The starting design is a nanobody (VHH) that sits with its CDR1 and CDR3 loops against strand and helix residues of a DUF3892 domain-containing protein from Pseudomonadota.

Target sequence: MATTIKCTARRMASGAAHEHISHLWWDRVEQSGKVLESGVCTREEMVAYIEKNGNASVWCPDRNPQLQGAWVHVHSNGRIKYVQTVADGRKTDNLLSLPQK

Starting nanobody: EVQLVESGGRLVRTGGSLRLSCAASGYTFSGYSMGWFRQAPGKEREVVAAISGNGGTTWYADSVKGRFTISRDNAKNTVYLQMNSLKPEDTAVYYCARKGPFEIGINKESDYARWGQGTQVTVSS

Backbone model:
Amino acid sequence: MATTIKCTARRMASGAAHEHISHLWWDRVEQSGKVLESGVCTREEMVAYIEKNGNASVWCPDRNPQLQGAWVHVHSNGRIKYVQTVADGRKTDNLLSLPQK
Amino acid sequence: EVQLVESGGRLVRTGGSLRLSCAASGYTFSGYSMGWFRQAPGKEREVVAAISGNGGTTWYADSVKGRFTISRDNAKNTVYLQMNSLKPEDTAVYYCARKGPFEIGINKESDYARWGQGTQVTVSS
């Protein structure tokens, strides 16, 4: 059954930018929106998951619920890998609008 | 550093009860499902019970259903296995394990990423 990972909350460490996201909470969801399971991971675990499963596997809703969410991609700043949403070829800030935990 | 430390294993008589504990540290305990496994001499390690991060969902192997209860106390970062009506075939080393993030399954060793050292349970006739 086709499912995706929806990001639902974040934890920050040592700053406020995308590379400072230390943890992401997530739901595994069916196409219908039904939540099959929920969990947490570190930034590094999310990077590994996306690298294995591709750029259409993890998404984050828009702050405005009437707008479409965006897929999460892996990026690098030369020192670490991190994650940020991309829509229409442009980086977006959906993850930074998630509730913090 | 993720650490899982089991305790409470000992010798008990058939029909007896025993409670195992697994103390966890080094990670966001409430965000991860946990499991208890056991390995008898000469056998492969098998899943006994599993529990979701918030404690709302549990799973049990058929061989222990009705006799064993998994629980967790997220304030104490501890997972428990209450074992009742013990039988000699329950004799094994019992391991606490943390389920891997994003793993869908709960009943295979490969669904679990971090492991404790084990605690020995021996059930005598």

All structures and binding changes here are computed by prediction, not measured. Numbering runs sequentially along each chain and follows no antibody scheme.

In CDR1, binder T28 hydrogen-bonds to target R11, while binder Y32 rests on target V40 and hydrogen-bonds to E45. That helical glutamate also meets the binder's CDR3, pairing with R98 and touching P101. Binder F102 sits among target I5, W26, C41, M46 and Y49 and makes a backbone hydrogen bond to target R28, against which binder I104 lies. Each variant is compared with its parent, the best design up to that point.

The first variant combines R98L and F102S, replacing the arginine paired with target E45 and the ring lodged among the target's hydrophobic residues. Predicted affinity is lower, and the starting design remains the parent. The variant cannot be placed reliably on the target. Losing both a charge pair and a large nonpolar side chain is a plausible cause, though their shares cannot be separated.

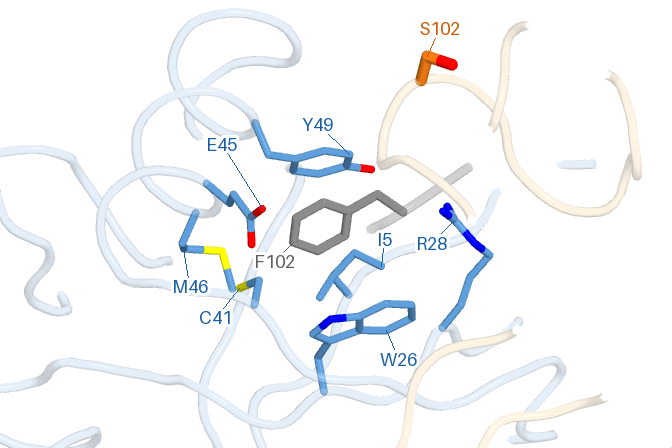
F102S, laid onto the parent's pose, with the old side chain gray, the new one orange and target residues including W26, M46 and Y49 blue. Dashes in these pictures mark polar contacts in a single prediction; a bond that most other predictions lack is treated as absent in the text.

T28L replaces the CDR1 threonine that hydrogen-bonds to target R11. The modelled interface improves, and this variant becomes the parent. The leucine lies against target R11, H23 and W25, suggesting that covering this partly aromatic strand surface is worth more than the threonine's hydrogen bond.

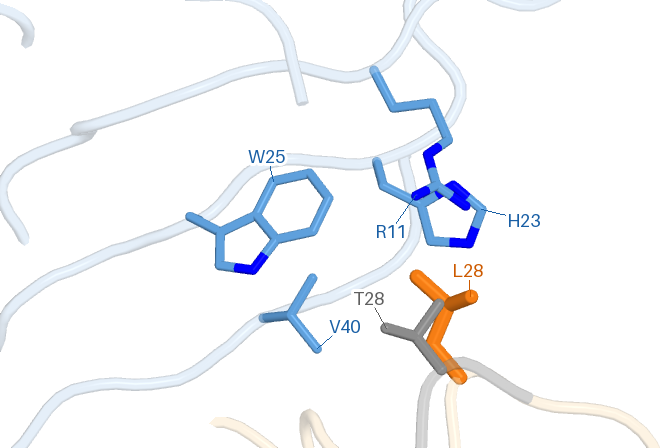
T28L beside target R11, H23, W25 and V40.

Y32F removes the hydroxyl that bonds to target E45, while F102M puts a flexible chain in place of the ring beside target W26 and Y49. Computed binding goes down sharply, so neither is kept. No dependable pose emerges. Both substitutions preserve hydrophobic character, which hints that hydrophobicity alone is insufficient at one or both sites.

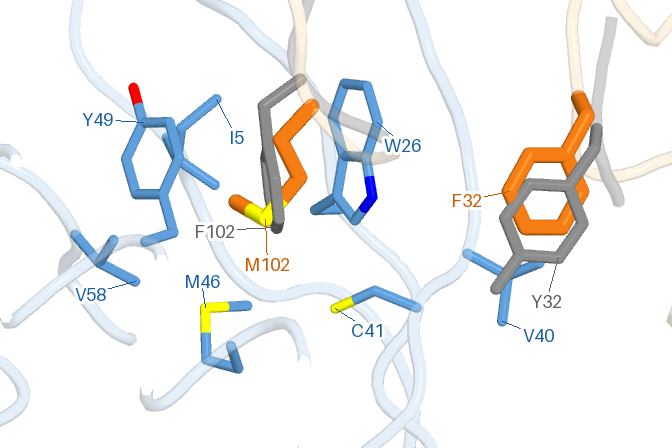
F102M and Y32F with target residues including W26, V40, M46 and Y49.

L28Q changes the leucine lying on target R11, H23 and W25, and I104R changes the isoleucine next to target R28. Predicted affinity is higher, and both carry forward. The glutamine hydrogen-bonds to target R11 and touches W25 and V40, while the new arginine lies against target R28 despite their shared positive charge. The glutamine's mix of bonding and packing may outweigh that repulsion, but neither substitution is tested alone.

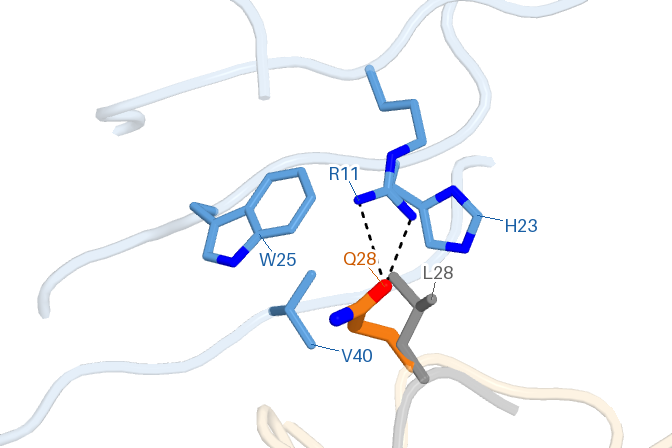
L28Q with target R11, H23, W25 and V40.

The next variant carries Q28L, G31F and P101F. In the parent, the glutamine bonds to target R11, the glycine grazes target G39 and V40, and the proline rests on target C41 and E45. The modelled interface deteriorates greatly, and the parent stays. The pose is too uncertain to read contacts from. Since leucine has already been accommodated at binder position 28, crowding by one or both phenylalanines is the likelier cause.

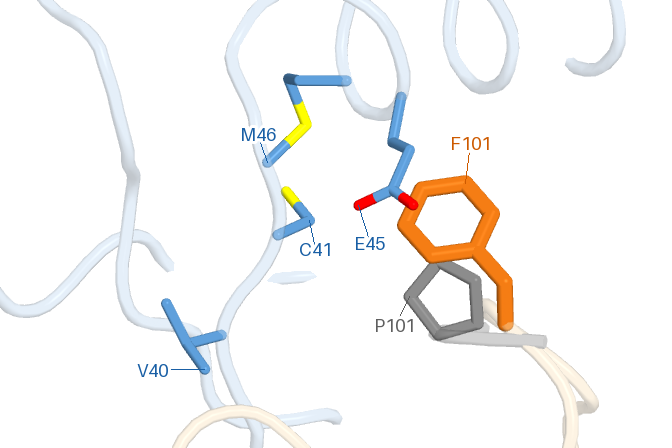
P101F near target V40, C41, E45 and M46.

Q28I, R104E and N107S replace, respectively, the glutamine bonded to target R11, the arginine beside target R28 and an asparagine with no lasting target contact. Computed binding goes up, making this the new parent. The isoleucine covers target H23, W25 and V40, the glutamate forms a salt bridge with target R28, and the serine finds no steady partner. Nonpolar packing and the exchange of repulsion for attraction could both contribute.

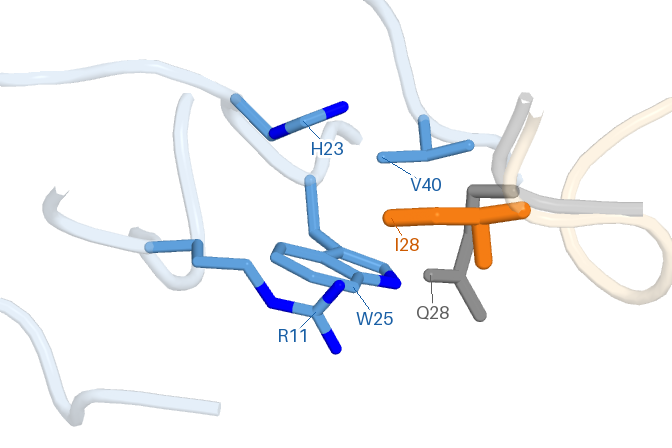
Q28I among target R11, H23, W25 and V40.

E104T replaces the glutamate paired with target R28, and D111N neutralizes a CDR3 residue that has no persistent contact with the target. The modelled interface improves, and both substitutions are retained. The threonine only brushes target R28 and E37, the asparagine remains unengaged, and a salt bridge between binder K99 and target E37 also disappears. The contacts do not explain the gain, but they suggest that these salt bridges are dispensable.

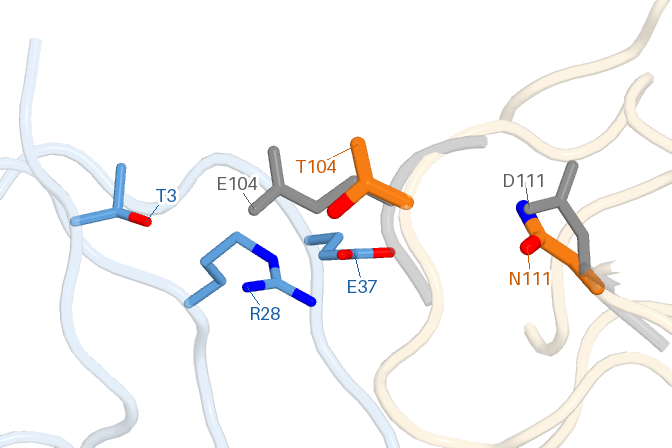
E104T and D111N with target T3, R28 and E37.

I28L, F102W and E103Y are made together. The parent's isoleucine covers target H23, W25 and V40, its phenylalanine occupies the hydrophobic pocket, and its glutamate skims target R28 and E37. Predicted affinity is much lower, and the variant is set aside. The leucine adds contact with target R11, the tryptophan keeps the pocket contacts and reaches target E45, and the tyrosine lightly touches target R28, E37 and K52. Binder K99 also pairs with target E37 again. These added contacts do not account for the drop, though the larger tryptophan may fit the pocket poorly.

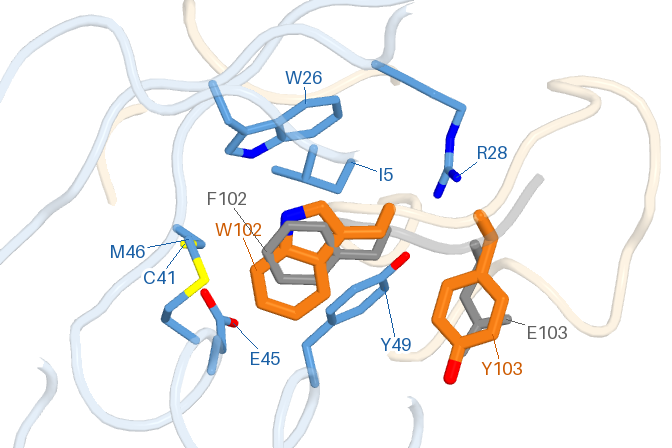
F102W and E103Y with target residues including W26, R28, E45 and Y49.

G31Y alters a glycine that now shares a backbone-to-backbone hydrogen bond with target V40, and F102E replaces the ring in the pocket. Computed binding falls steeply, leaving the parent in place. There is no trustworthy pose. Burying a carboxylate among nonpolar residues would be costly, and the tyrosine may also obstruct the close approach of the backbones.

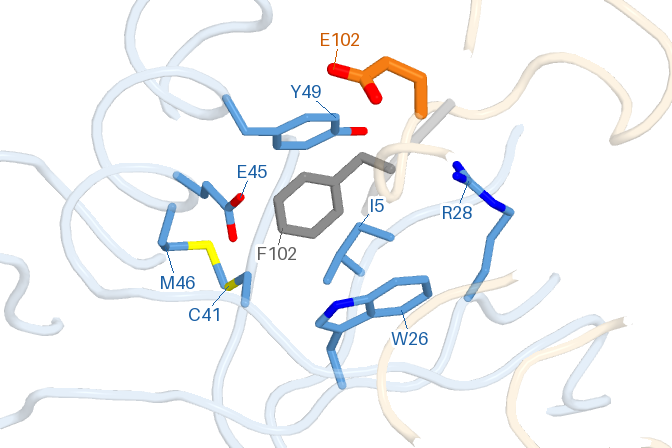
F102E, laid onto the parent's pose, with target residues including I5, W26, M46 and Y49.

G31A adds a methyl group to that same glycine, alongside N54S at a CDR2 site without steady target contact and T104E at the threonine near target R28 and E37. The modelled interface deteriorates markedly, and none is kept. The alanine presses on target V40 without the backbone hydrogen bond. The glutamate pairs with target R28 but also approaches the negatively charged E37. An earlier parent accommodates this glutamate, so suspicion falls on the alanine, although its effect is not isolated.

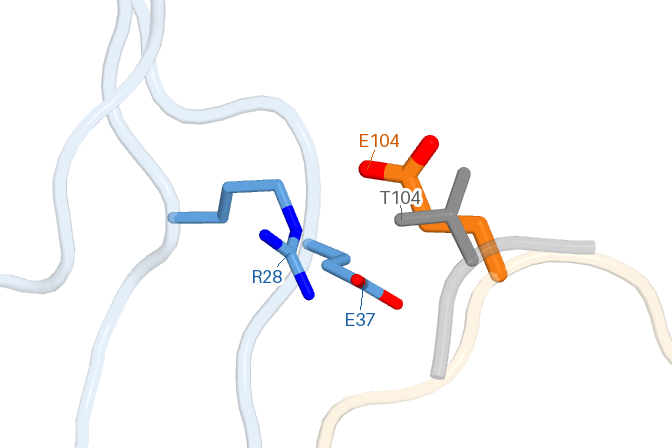
T104E with target R28 and E37.

E103G and T104R change neighboring residues that each make only glancing contact with target R28 and E37. Predicted affinity is essentially unchanged, and the parent is retained. The glycine stays at the margin, and the arginine lies against the like-charged target R28. This stretch of CDR3 appears tolerant, unless the two effects cancel.

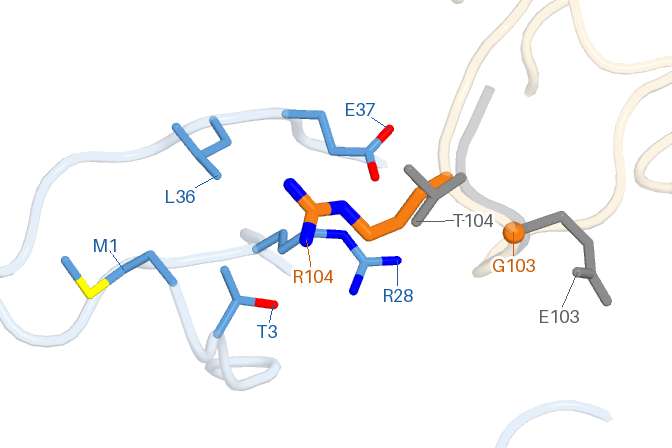
T104R and E103G near target residues including R28, L36 and E37.

G31V, F102Y and E103Q replace the glycine bonded to target V40, the pocket phenylalanine and the glutamate near target R28 and E37. Computed binding goes down a long way, so the parent stands. The variant has no well-defined placement. A branched side chain could disturb the backbone pairing, and the pocket may not accept an added hydroxyl.

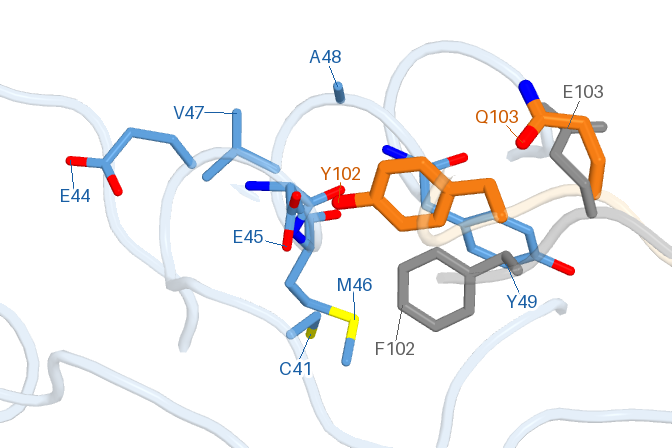
F102Y and E103Q, laid onto the parent's pose, with target residues including C41, E45, M46 and Y49.

G31I, P101N and F102L act on the glycine paired with target V40, the proline against target C41 and E45, and the pocket ring. Predicted affinity is far lower, and the variant is dropped. The nanobody shifts: the new isoleucine touches target W25, G39 and V40, with its backbone bond now going to G39. The asparagine merely grazes target W26, and the leucine stays in the pocket but misses target I5. Binder I28 loses target H23 and V40, binder Y32 loses its bond to target E45, and binder K99 pairs with target E37 while nearing the positive R28. Together, the substitutions seem to pull CDR1 out of register.

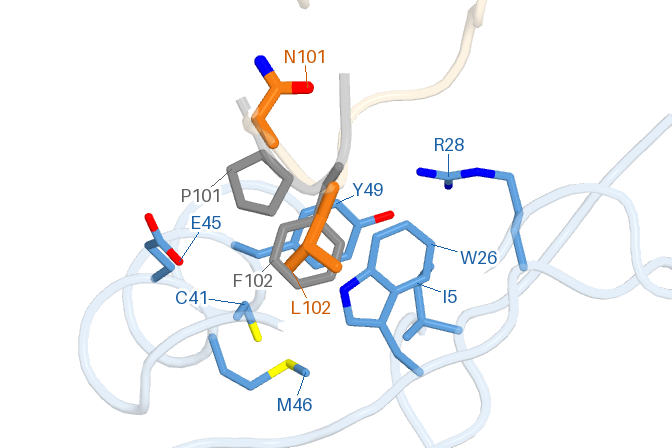
F102L and P101N with target residues including I5, W26, C41 and E45.

Y32V alone replaces the tyrosine that rests on target V40 and bonds to E45. The modelled interface deteriorates severely, and the tyrosine stays. Valine scarcely reaches target V40 and has no hydroxyl to offer E45. A new contact between binder I28 and target R11 evidently does not compensate.

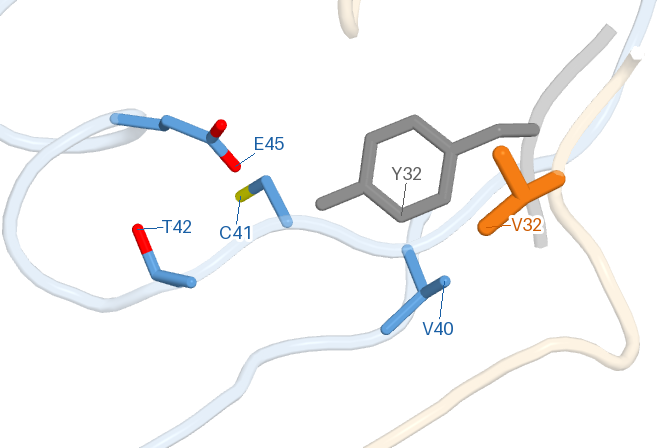
Y32V beside target V40, C41, T42 and E45.

I28V, Y32P and F102Y change the isoleucine on target H23, W25 and V40, the tyrosine spanning target V40 and E45, and the pocket phenylalanine. Computed binding drops heavily, and nothing carries forward. The model gives no reliable arrangement. Losing the tyrosine could be enough, though proline may also distort CDR1 and the other substitutions may add to the cost.

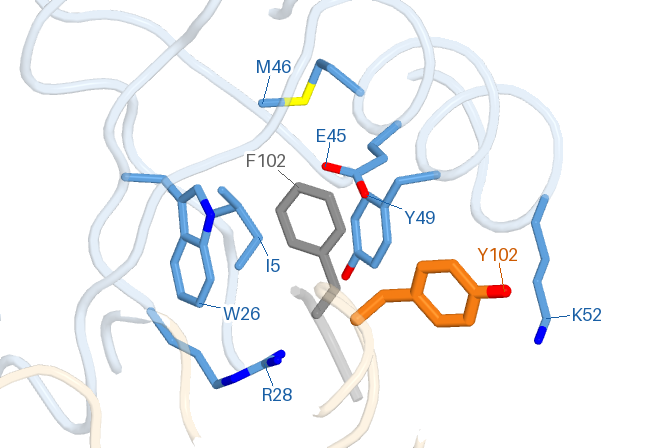
F102Y, laid onto the parent's pose, with target residues including I5, W26, M46 and Y49.

Y32S exchanges the tyrosine contacting target V40 and E45 for a small residue that also carries a hydroxyl. Predicted affinity is much lower, and the parent is unchanged. The serine makes no sustained target contact, and binder I28 loses touch with target V40. As with valine, the likely problem is reach, since the tyrosine's ring both packs against the strand and carries its hydroxyl to the helix.

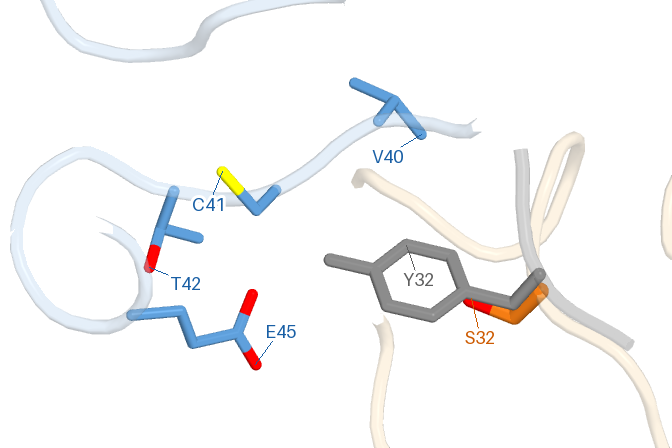
Y32S beside target V40, C41, T42 and E45.

The highest-ranked design is the parent produced by E104T and D111N, which differs from the start by T28I, I104T, N107S and D111N. Its predicted affinity is far higher than the starting design's, and its interface is modelled with confidence.

Final sequence: EVQLVESGGRLVRTGGSLRLSCAASGYIFSGYSMGWFRQAPGKEREVVAAISGNGGTTWYADSVKGRFTISRDNAKNTVYLQMNSLKPEDTAVYYCARKGPFETGISKESNYARWGQGTQVTVSS

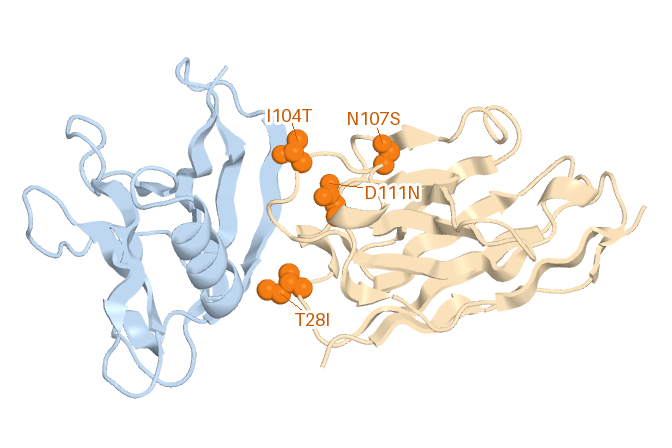
The whole final complex, with the target pale blue, the binder pale orange and side chains that differ from the start as orange spheres.

The predictions favor a binder that holds the target's strands with CDR1 and fills the pocket between strands and helix with CDR3. At binder position 28, they favor a side chain able to cover target W25 and its neighbors: isoleucine in the best design, with leucine and glutamine also accommodated. Binder Y32 has the most direct support, as either short replacement alone sharply lowers computed binding. Glycine at binder position 31 appears to allow backbone pairing with target V40, binder R98 and P101 supply a positive charge and a compact ring beside target E45, and binder F102 fills the pocket. Every variant that alters any of these four ranks lower, though always with several substitutions at once.

Binder positions 103 and 104 look more permissive, with no evident need for a salt bridge to target R28 or E37. Within the binder, the predictions argue against adding a side chain at 31, shortening 32, disturbing 98 or 101, or trading the phenylalanine at 102 for something smaller, larger or more polar.